A binder for this site on the FLYWCH-type domain-containing protein of the aphid Macrosiphum euphorbiae faces a chemically mixed surface. Lysines and an arginine lie among prolines, aliphatic side chains and polar loops, and covering any polar group carries a cost in lost hydration that new interactions must repay. All structures and binding effects described here come from computation and await experimental testing.

The target sequence is MEIINSNKNNNKLCYEGYMYVRKHTGKSRIAWRCSKATMLKCPGTIYTNIEKSKILEIETSHIITHRPNTNEVKVSKCYNEMKIQAKTTKTNPAHIFGECVAKLDDKSQMPPEKIVKRTLRNQRTKNNPLDSDEIVGKSLKKYD

The starting binder, a 69-residue helical miniprotein, is NKKIEQLEKDLEEILASIKKKGNFDLYDFIFQGEEVMDDFEDEFSDETKEEGMKIMEEFQKRFEELKNQ

This is the structural model for those sequences.
Amino acid sequence: MEIINSNKNNNKLCYEGYMYVRKHTGKSRIAWRCSKATMLKCPGTIYTNIEKSKILEIETSHIITHRPNTNEVKVSKCYNEMKIQAKTTKTNPAHIFGECVAKLDDKSQMPPEKIVKRTLRNQRTKNNPLDSDEIVGKSLKKYD
Amino acid sequence: NKKIEQLEKDLEEILASIKKKGNFDLYDFIFQGEEVMDDFEDEFSDETKEEGMKIMEEFQKRFEELKNQ
């Protein structure tokens, strides 16, 4: 069981080749639904404790046509690591992308590099107000 | 809605990338779209998230149509 954390408490739970997103946080447990619930109508559902340290119950299995895919998990972990590096270092986004992707055996499921690099730049803008001031001072219009 | 427009552009780029490869794999499109959606969902209200999912569903239909050509 592995947890992939995002900037805004969006978590992915990775378990046995499947990925889950948070459905509901109760008082004593978190319900997780298959990441492909909407697109594939996959009903996979699992429960963890609040600490996200152990699985309490596997409520519903995935549809038969949605098989486990460990490469999706590896790519998602790699992408999340890139975002973490973008937030915590000043390394060039192209360097972050190249370095992290080099660790993958199969990068074919990674989104296009242009999209990934833009996302990495966005991680910094939100977490580094000095960069936001530079943007405002040059060409950013005030909208509020 | 600048964010929604950017999501549409990103999904077009993913679709075009998969089309260039000549191997129309629906699961690759869905997975890449989900990874991109996670970035937008971090910034979206619940209403905007629903709009994003509808756009994803529209692109999935386009993918299926292109695969059949």
């Amino acid at each position: 069981m592995e947890i992939i954390n995002s900037n805004k408490n969006n978590n992915k739970l990775c378990y046995e080749g499947y990925m889950y997103v948070r459905k509901h946080t109760g008082k004593s447990r978190i319900a997780w639904r298959c990441s492909k619930a909407t697109m594939l109508k996959c009903p996979g559902t699992i429960y963890t404790n609040i600490e996200k340290s152990k699985i309490l119950e596997i409520e519903t299995s995935h549809i038969i046509t949605h098989r486990p895919n460990t490469n999706e998990v590896k790519v998602s972990k790699c992408y999340n690591e890139m975002k973490i590096q973008a937030k915590t270092t000043k390394t060039n986004p192209a360097h972050i992308f190249g370095e992290c992707v080099a660790k993958l055996d199969d990068k074919s499921q990674m989104p296009p590099e242009k999209i990934v690099k833009r996302t990495l730049r966005n991680q910094r803008t939100k977490n580094n107000p000095l960069d936001s001031d530079e943007i405002v001072g040059k060409s950013l219009k005030k909208y509020d | 809605n600048k964010k929604i427009e950017q999501l549409e552009k990103d999904l077009e780029e993913i679709l075009a990338s998969i089309k260039k490869k000549g191997n129309f794999d629906l699961y690759d499109f869905i997975f890449q779209g989900e990874e991109v959606m996670d970035d937008f969902e971090d910034e979206f209200s619940d209403e905007t998230k629903e709009e994003g999912m509808k756009i994803m569903e529209e692109f999935q239909k386009r993918f299926e149509e292109l695969k059949n050509q």

Each design makes substitutions in the running best, initially this starting binder. Substituted residues always belong to the binder, and the partners they touch belong to the target.

The first design changes Glu35 to Leu in helix 2 and Glu57 to Leu in helix 3. Glu35 forms a salt bridge with target Lys12, hydrogen-bonds to Ser76 and rests on Tyr79, while Glu57 touches Met39. For this variant, predicted binding improves, and it becomes the running best. Leu35 lies against target Tyr79 and Pro111, and Leu57 against Thr38 and Met39. Burying hydrocarbon instead of carboxylates plausibly outweighs the lost polar bonds, though the two contributions cannot be separated.

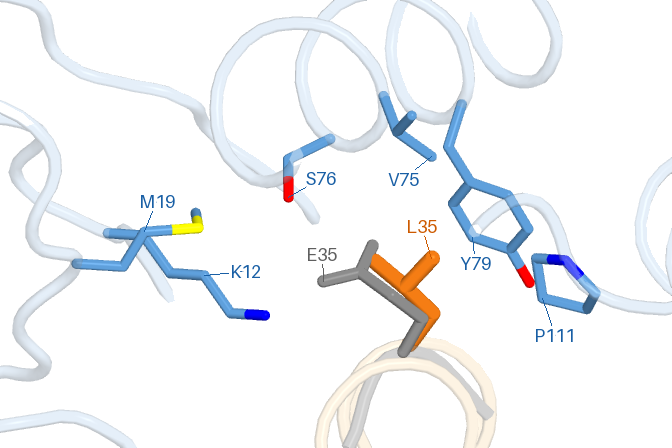
Glu35 to Leu near target Lys12, Tyr79 and Pro111, with the old side chain gray, the new one orange and target residues blue. Here and below, any dashes link polar atoms that lie close in one sampled model; only those that persist from model to model count as bonds in the text.

Next, Ile30 to Ala is paired with Asp42 to Glu, both in helix 2. Ile30 contacts target Lys36, Met39 and Leu40; Asp42 touches Asn7 and hydrogen-bonds to Asn10. Modelled binding deteriorates. Glu42 trades its hydrogen bond for a salt bridge with target Lys126, while Ala30 no longer reaches Leu40, a loss of nonpolar packing that may explain the decline.

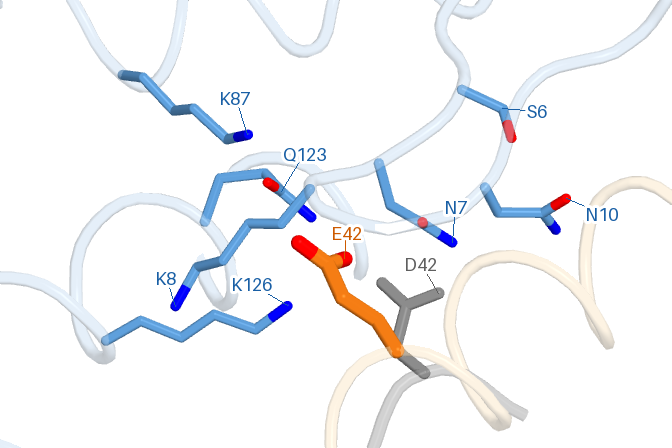
Asp42 to Glu near target Asn7, Asn10 and Lys126.

The third design combines Phe31 to Val in helix 2 with Met53 to Lys in helix 3. Phe31 lies against target Glu72, Val75 and Gln109, and Met53 against Thr38 and Met39. The result is a tighter predicted binder and the new running best, carrying both substitutions forward with the two leucines. Val31 retains target Glu72 and Gln109, whereas Lys53 only grazes Thr38. Binder Tyr27 gains contacts with target His66 and Asn69, so removing bulk may let helix 2 settle differently.

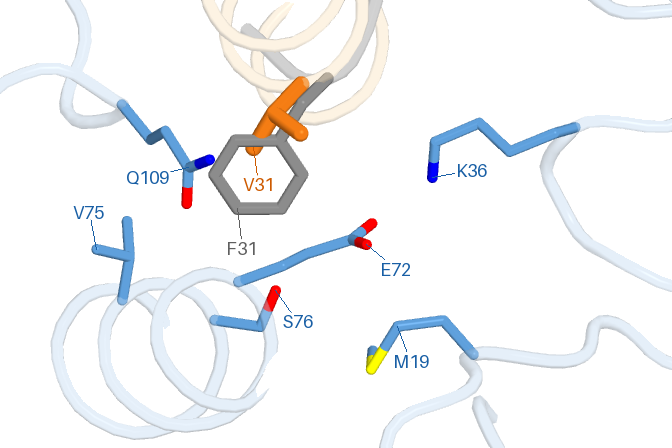
Phe31 to Val near target Glu72, Val75 and Gln109.

Glu34 to Lys and Asp39 to Asn both remove acids from helix 2. Glu34 pairs with target Lys36, although close to the like-charged Glu72; Asp39 pairs with Lys83 and hydrogen-bonds to Tyr79 and Thr119. The modelled interface is less stable. Asn39 hydrogen-bonds to those same partners, but Lys34 loses its salt bridge and merely brushes target Lys12. Charge reversal among lysines is the likelier cause.

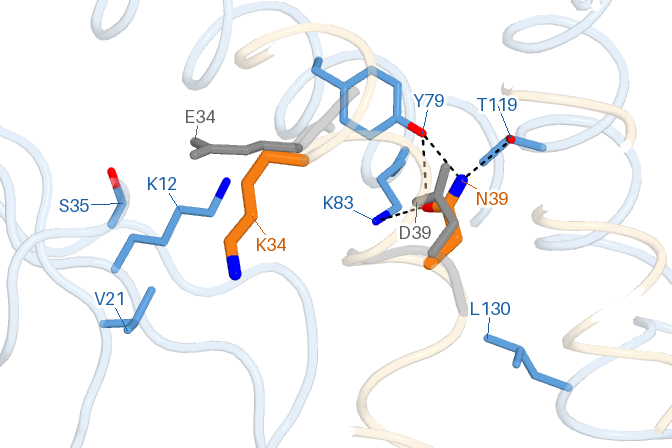
Asp39 to Asn and Glu34 to Lys near target Lys12, Tyr79, Lys83 and Thr119.

Another design takes Gln32 to Asp in helix 2 and Leu57 to Ile. Gln32 hydrogen-bonds to the backbone of target Ser108 and lies along Gln109, Met110 and Pro111; Leu57 covers Thr38 and Met39. The pair is predicted to destabilize the complex greatly. The binder shifts, leaving Asp32 against target Lys36 and Ile57 without a lasting contact. Aspartate is shorter than glutamine and cannot donate a side-chain hydrogen bond, which may release the loop.

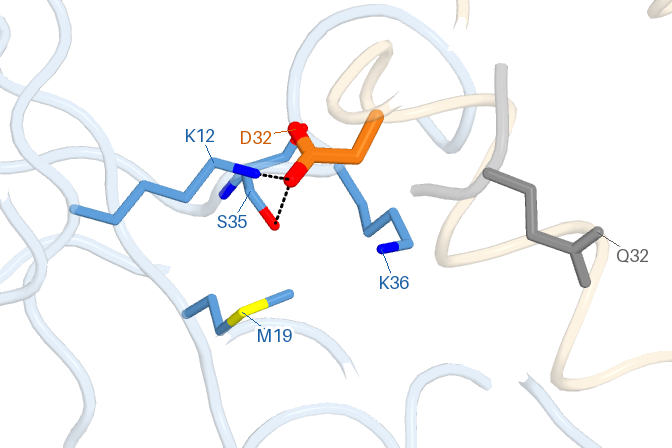
Gln32 to Asp near target Ser35 and Lys36, with the old binder laid onto the new pose.

Glu13 to Arg, in helix 1, accompanies Leu57 to Ala. Glu13 rests on target Pro112, Lys114 and Ile115, and Leu57 on Thr38 and Met39. Relative to the running best, computed binding weakens. Arg13 keeps its contacts but brings positive charge beside target Lys114, and Ala57 scarcely reaches Met39. Repulsion and lost packing could both contribute.

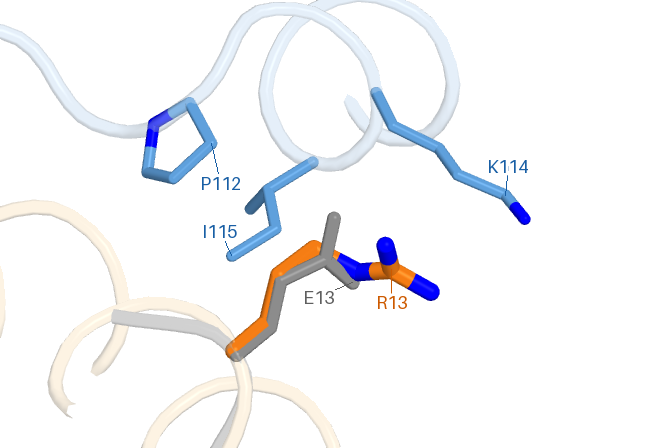
Glu13 to Arg near target Pro112, Lys114 and Ile115.

Tyr27 to Gln, in helix 2, is tested with Gln32 to Val. Tyr27 touches target Lys36, Leu40 and Asn69 and hydrogen-bonds to His66 and Glu72, while Gln32 holds the Ser108 loop. For this variant, binding is expected to decline. Gln27 makes only a hydrogen bond to the backbone of target Thr65. Val32 still touches Gln109 and Pro111, but both it and binder Asp28 lack bonds to target Ser108, suggesting a looser hold on that loop.

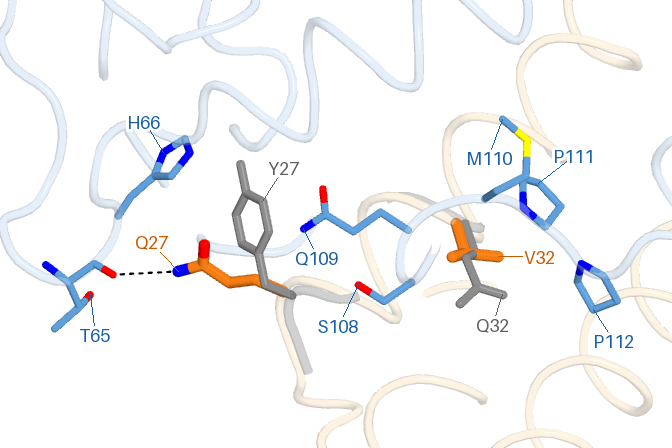
Tyr27 to Gln and Gln32 to Val near target Thr65, Ser108, Gln109 and Pro111.

The eighth design changes Asp38 to Glu in helix 2 and Lys53 to Tyr. Asp38 pairs with target Lys12, and Lys53 grazes Thr38. Predicted binding remains comparable, and the running best stays. Glu38 reaches both target Lys12 and Lys83, and Tyr53 covers Thr38 and Met39, while binder Leu57 loses Thr38. The added contacts may only offset their cost in desolvation and displaced packing.

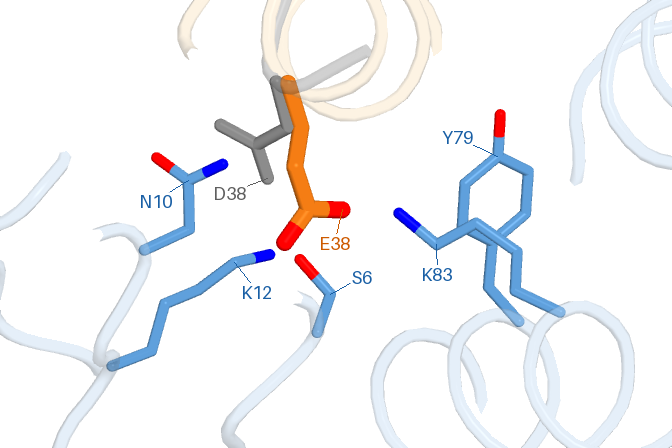
Asp38 to Glu near target Lys12 and Lys83.

Asp10 to Ala, in helix 1, comes with Asp39 to Gly. Asp10 touches target Ile115 and pairs with Arg118; Asp39 bonds to Tyr79, Lys83 and Thr119. This binder is predicted to be about as tight as the running best, which is retained. Ala10 keeps target Ile115, and Gly39 hardly meets Tyr79 or Thr119. Both salt bridges disappear, suggesting that they contribute little net stability.

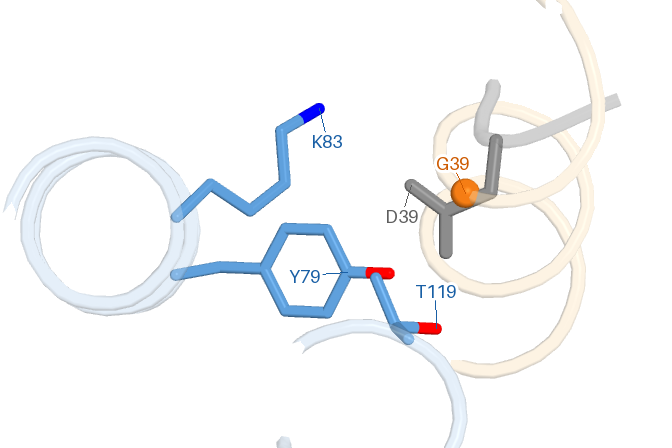
Asp39 to Gly near target Tyr79, Lys83 and Thr119.

Leu35 to Gly is combined with Met56 to Glu in helix 3. Leu35 sits against target Tyr79 and Pro111, and Met56 against Met39. The computed interface is far less stable. Glu56 still touches target Met39, but Gly35 only skims Tyr79, and binder Val36 loses Pro111. Glycine probably leaves a gap and loosens the helix, while the new acid suits its nonpolar partner poorly.

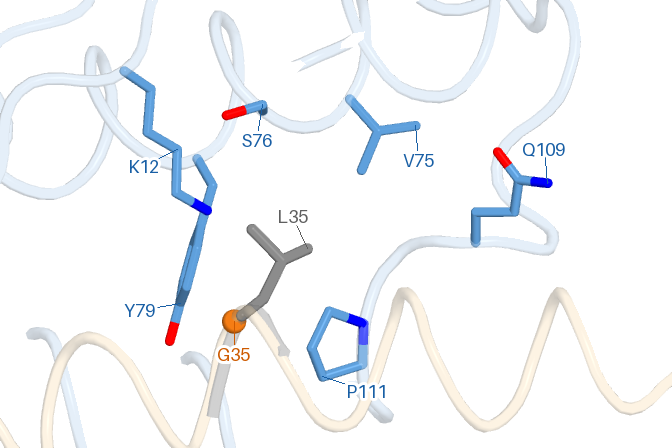
Leu35 to Gly near target Tyr79 and Pro111.

The following design takes Ile30 to Thr and Leu35 to Asp. Ile30 contacts target Lys36, Met39 and Leu40, and Leu35 contacts Tyr79 and Pro111. Together the substitutions strongly destabilize the modelled complex. Thr30 loses target Leu40, and Asp35 keeps Tyr79 but exchanges Pro111 for a salt bridge with Lys12. That ion pair apparently cannot replace nonpolar packing at these positions.

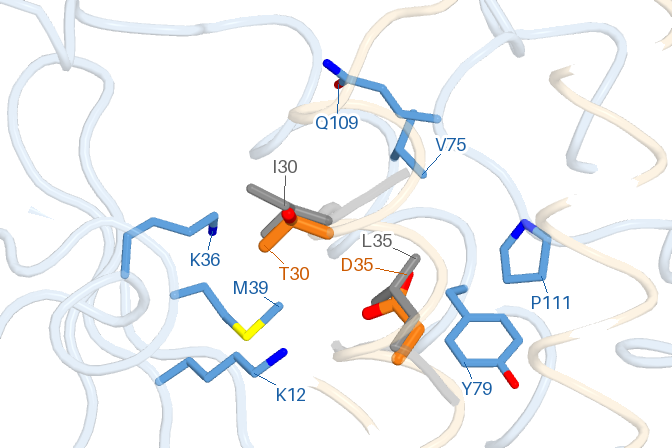
Leu35 to Asp and Ile30 to Thr near target Lys12, Met39, Tyr79 and Pro111.

Asp10 to Tyr is paired with Asp28 to Asn in helix 2. Asp10 meets target Ile115 and Arg118, while Asp28 hydrogen-bonds to Ser108 and Gln109. Predicted binding is essentially unchanged, and neither substitution is kept. Asn28 preserves the hydrogen bonds, so charge seems unnecessary there. Tyr10 lies on target Ile115 and Arg118 and bonds to Asn122, while binder Glu13 takes over the salt bridge with Arg118.

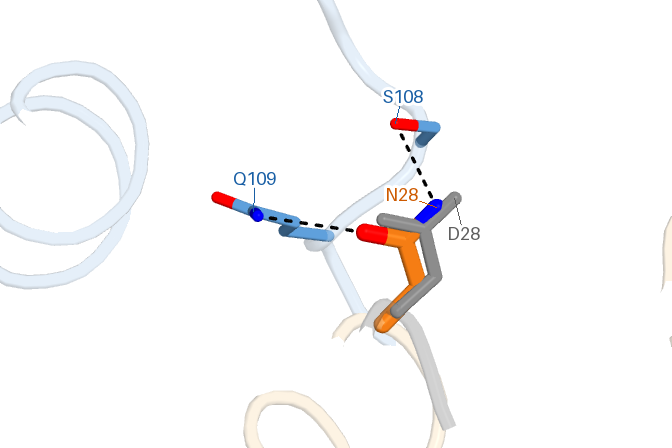
Asp28 to Asn beside target Ser108 and Gln109.

Asp39 to Ala accompanies Gln60 to Ile in helix 3. Asp39 bonds to target Tyr79, Lys83 and Thr119, and Gln60 touches Met39. For this variant, modelled binding holds level, leaving the running best in place. Ala39 touches only target Thr119, and Ile60 stays on Met39. The aspartate's polar network again appears dispensable.

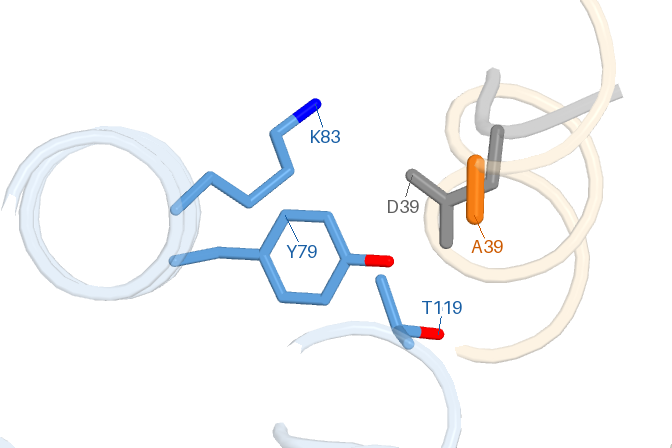
Asp39 to Ala near target Tyr79, Lys83 and Thr119.

Ile14 to Val, in helix 1, is tested with Asp39 to Thr. Ile14 rests on target Pro112 and Ile115, and Asp39 engages Tyr79, Lys83 and Thr119. Computed binding stays comparable, so the running best stands. Val14 largely withdraws from its partners, while Thr39 bonds to target Tyr79 and touches Thr119. This tolerance points more firmly to Glu34 to Lys as the costly change in the fourth design.

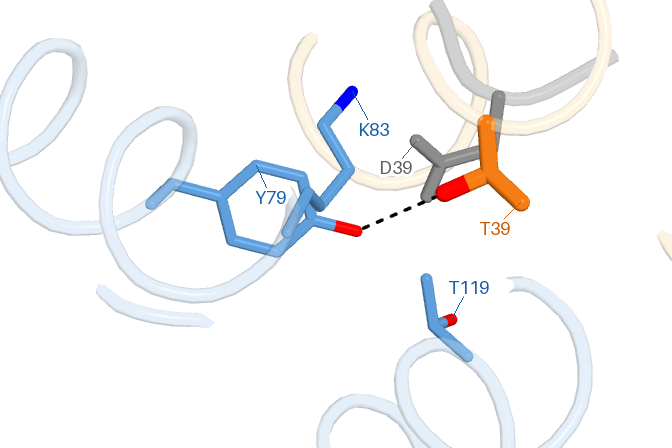
Asp39 to Thr near target Tyr79, Lys83 and Thr119.

Gln32 to Val now appears with Lys53 to His. Gln32 bonds to the backbone of target Ser108, and Lys53 grazes Thr38. The product is a looser predicted binder than the running best. His53 touches target Thr38, which binder Leu57 loses. Val32 keeps target Gln109 and Pro111, but the Ser108 bonds vanish again. The same decline with a different companion implicates position 32.

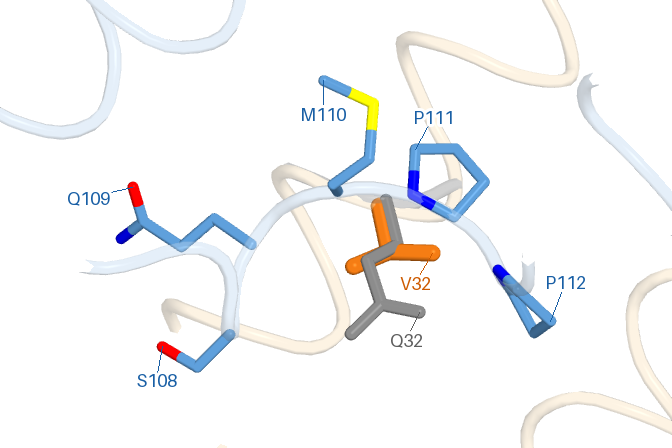
Gln32 to Val beside the target loop from Ser108 to Pro112.

Tyr27 to Ile is combined with Asp38 to Gly. Tyr27 spans target Lys36, Leu40, His66, Asn69 and Glu72, and Asp38 pairs with Lys12. The interface is predicted to be about as stable as before, and the running best is unchanged. Ile27 only brushes target Leu40, Asn69 and Gln109, and Gly38 has no persistent partner. The contacts do not explain this tolerance, but it suggests that the seventh design suffers mainly from losing Gln32.

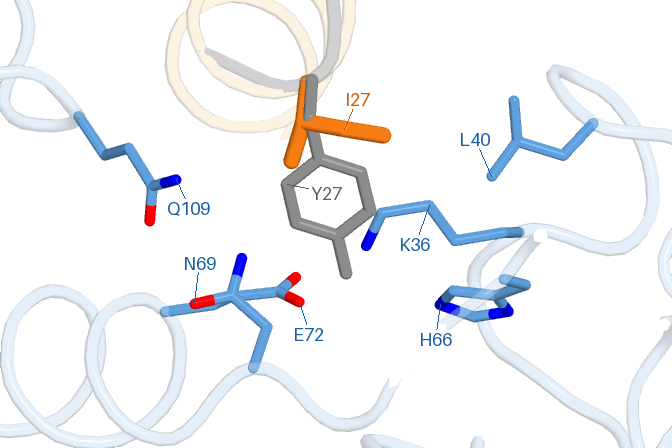
Tyr27 to Ile near target Leu40, Asn69 and Gln109.

Another design changes Val31 to His and Leu35 to Met. Val31 touches target Glu72 and Gln109, and Leu35 touches Tyr79 and Pro111. The substitutions destabilize the predicted complex, although both keep their partners and add target Val75, and His31 bonds to Ser76 and the Gln109 backbone. Binder Tyr27 loses target Lys36, His66 and Asn69, so a ring at position 31 may again alter how the helix sits.

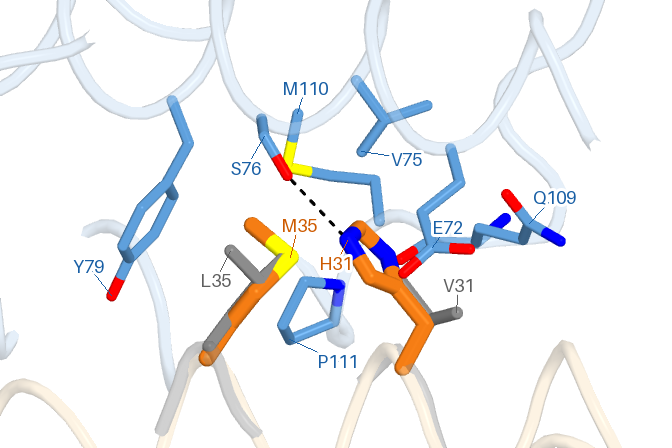
Leu35 to Met and Val31 to His near target Val75, Ser76, Tyr79 and Gln109.

Gln6 to Phe, in helix 1, comes with Leu35 to Val. Gln6 touches target Arg118, and Leu35 lies on Tyr79 and Pro111. Relative to the running best, modelled binding deteriorates. Phe6 finds no stable partner, while Val35 keeps the leucine's contacts. Valine may fill the space less well, and its β-branching is less favorable in a helix.

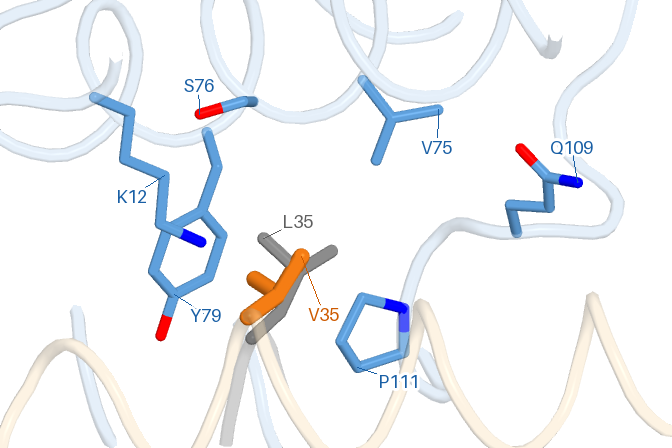
Leu35 to Val near target Tyr79 and Pro111.

The best design overall is therefore the third, which carries Phe31 to Val, Glu35 to Leu, Met53 to Lys and Glu57 to Leu. It has a confidently modelled interface and is predicted to bind better than the starting binder.

Its sequence is NKKIEQLEKDLEEILASIKKKGNFDLYDFIVQGELVMDDFEDEFSDETKEEGKKIMLEFQKRFEELKNQ

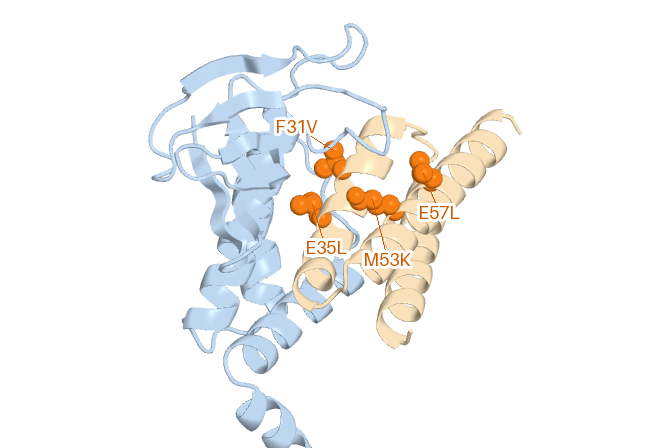
The final complex, with the target pale blue, the binder pale orange and side chains that differ from the start as orange spheres.

Since every design changes two residues, preferences at single positions remain inferences. The predictions favor an interface centered on helix 2, with leucine at binder position 35 against target Tyr79 and Pro111, and glutamine at 32 bonding to the Ser108 backbone. They also favor a compact valine at 31, an acid at 34 beside target Lys36, and substantial aliphatic side chains, Ile30 and Leu57, on the target loop from Thr38 to Leu40. Binder positions 10, 38 and 39 appear permissive despite their salt bridges, and 14, 27, 28, 53 and 60 accept at least some change. The predictions argue against glycine or an acid at 35, shorter side chains at 30 and 32, and positive charge at 13 or 34 near target lysines. Overall, they favor well-fitted nonpolar packing and a hydrogen-bonded hold on the Ser108 loop over additional ion pairs.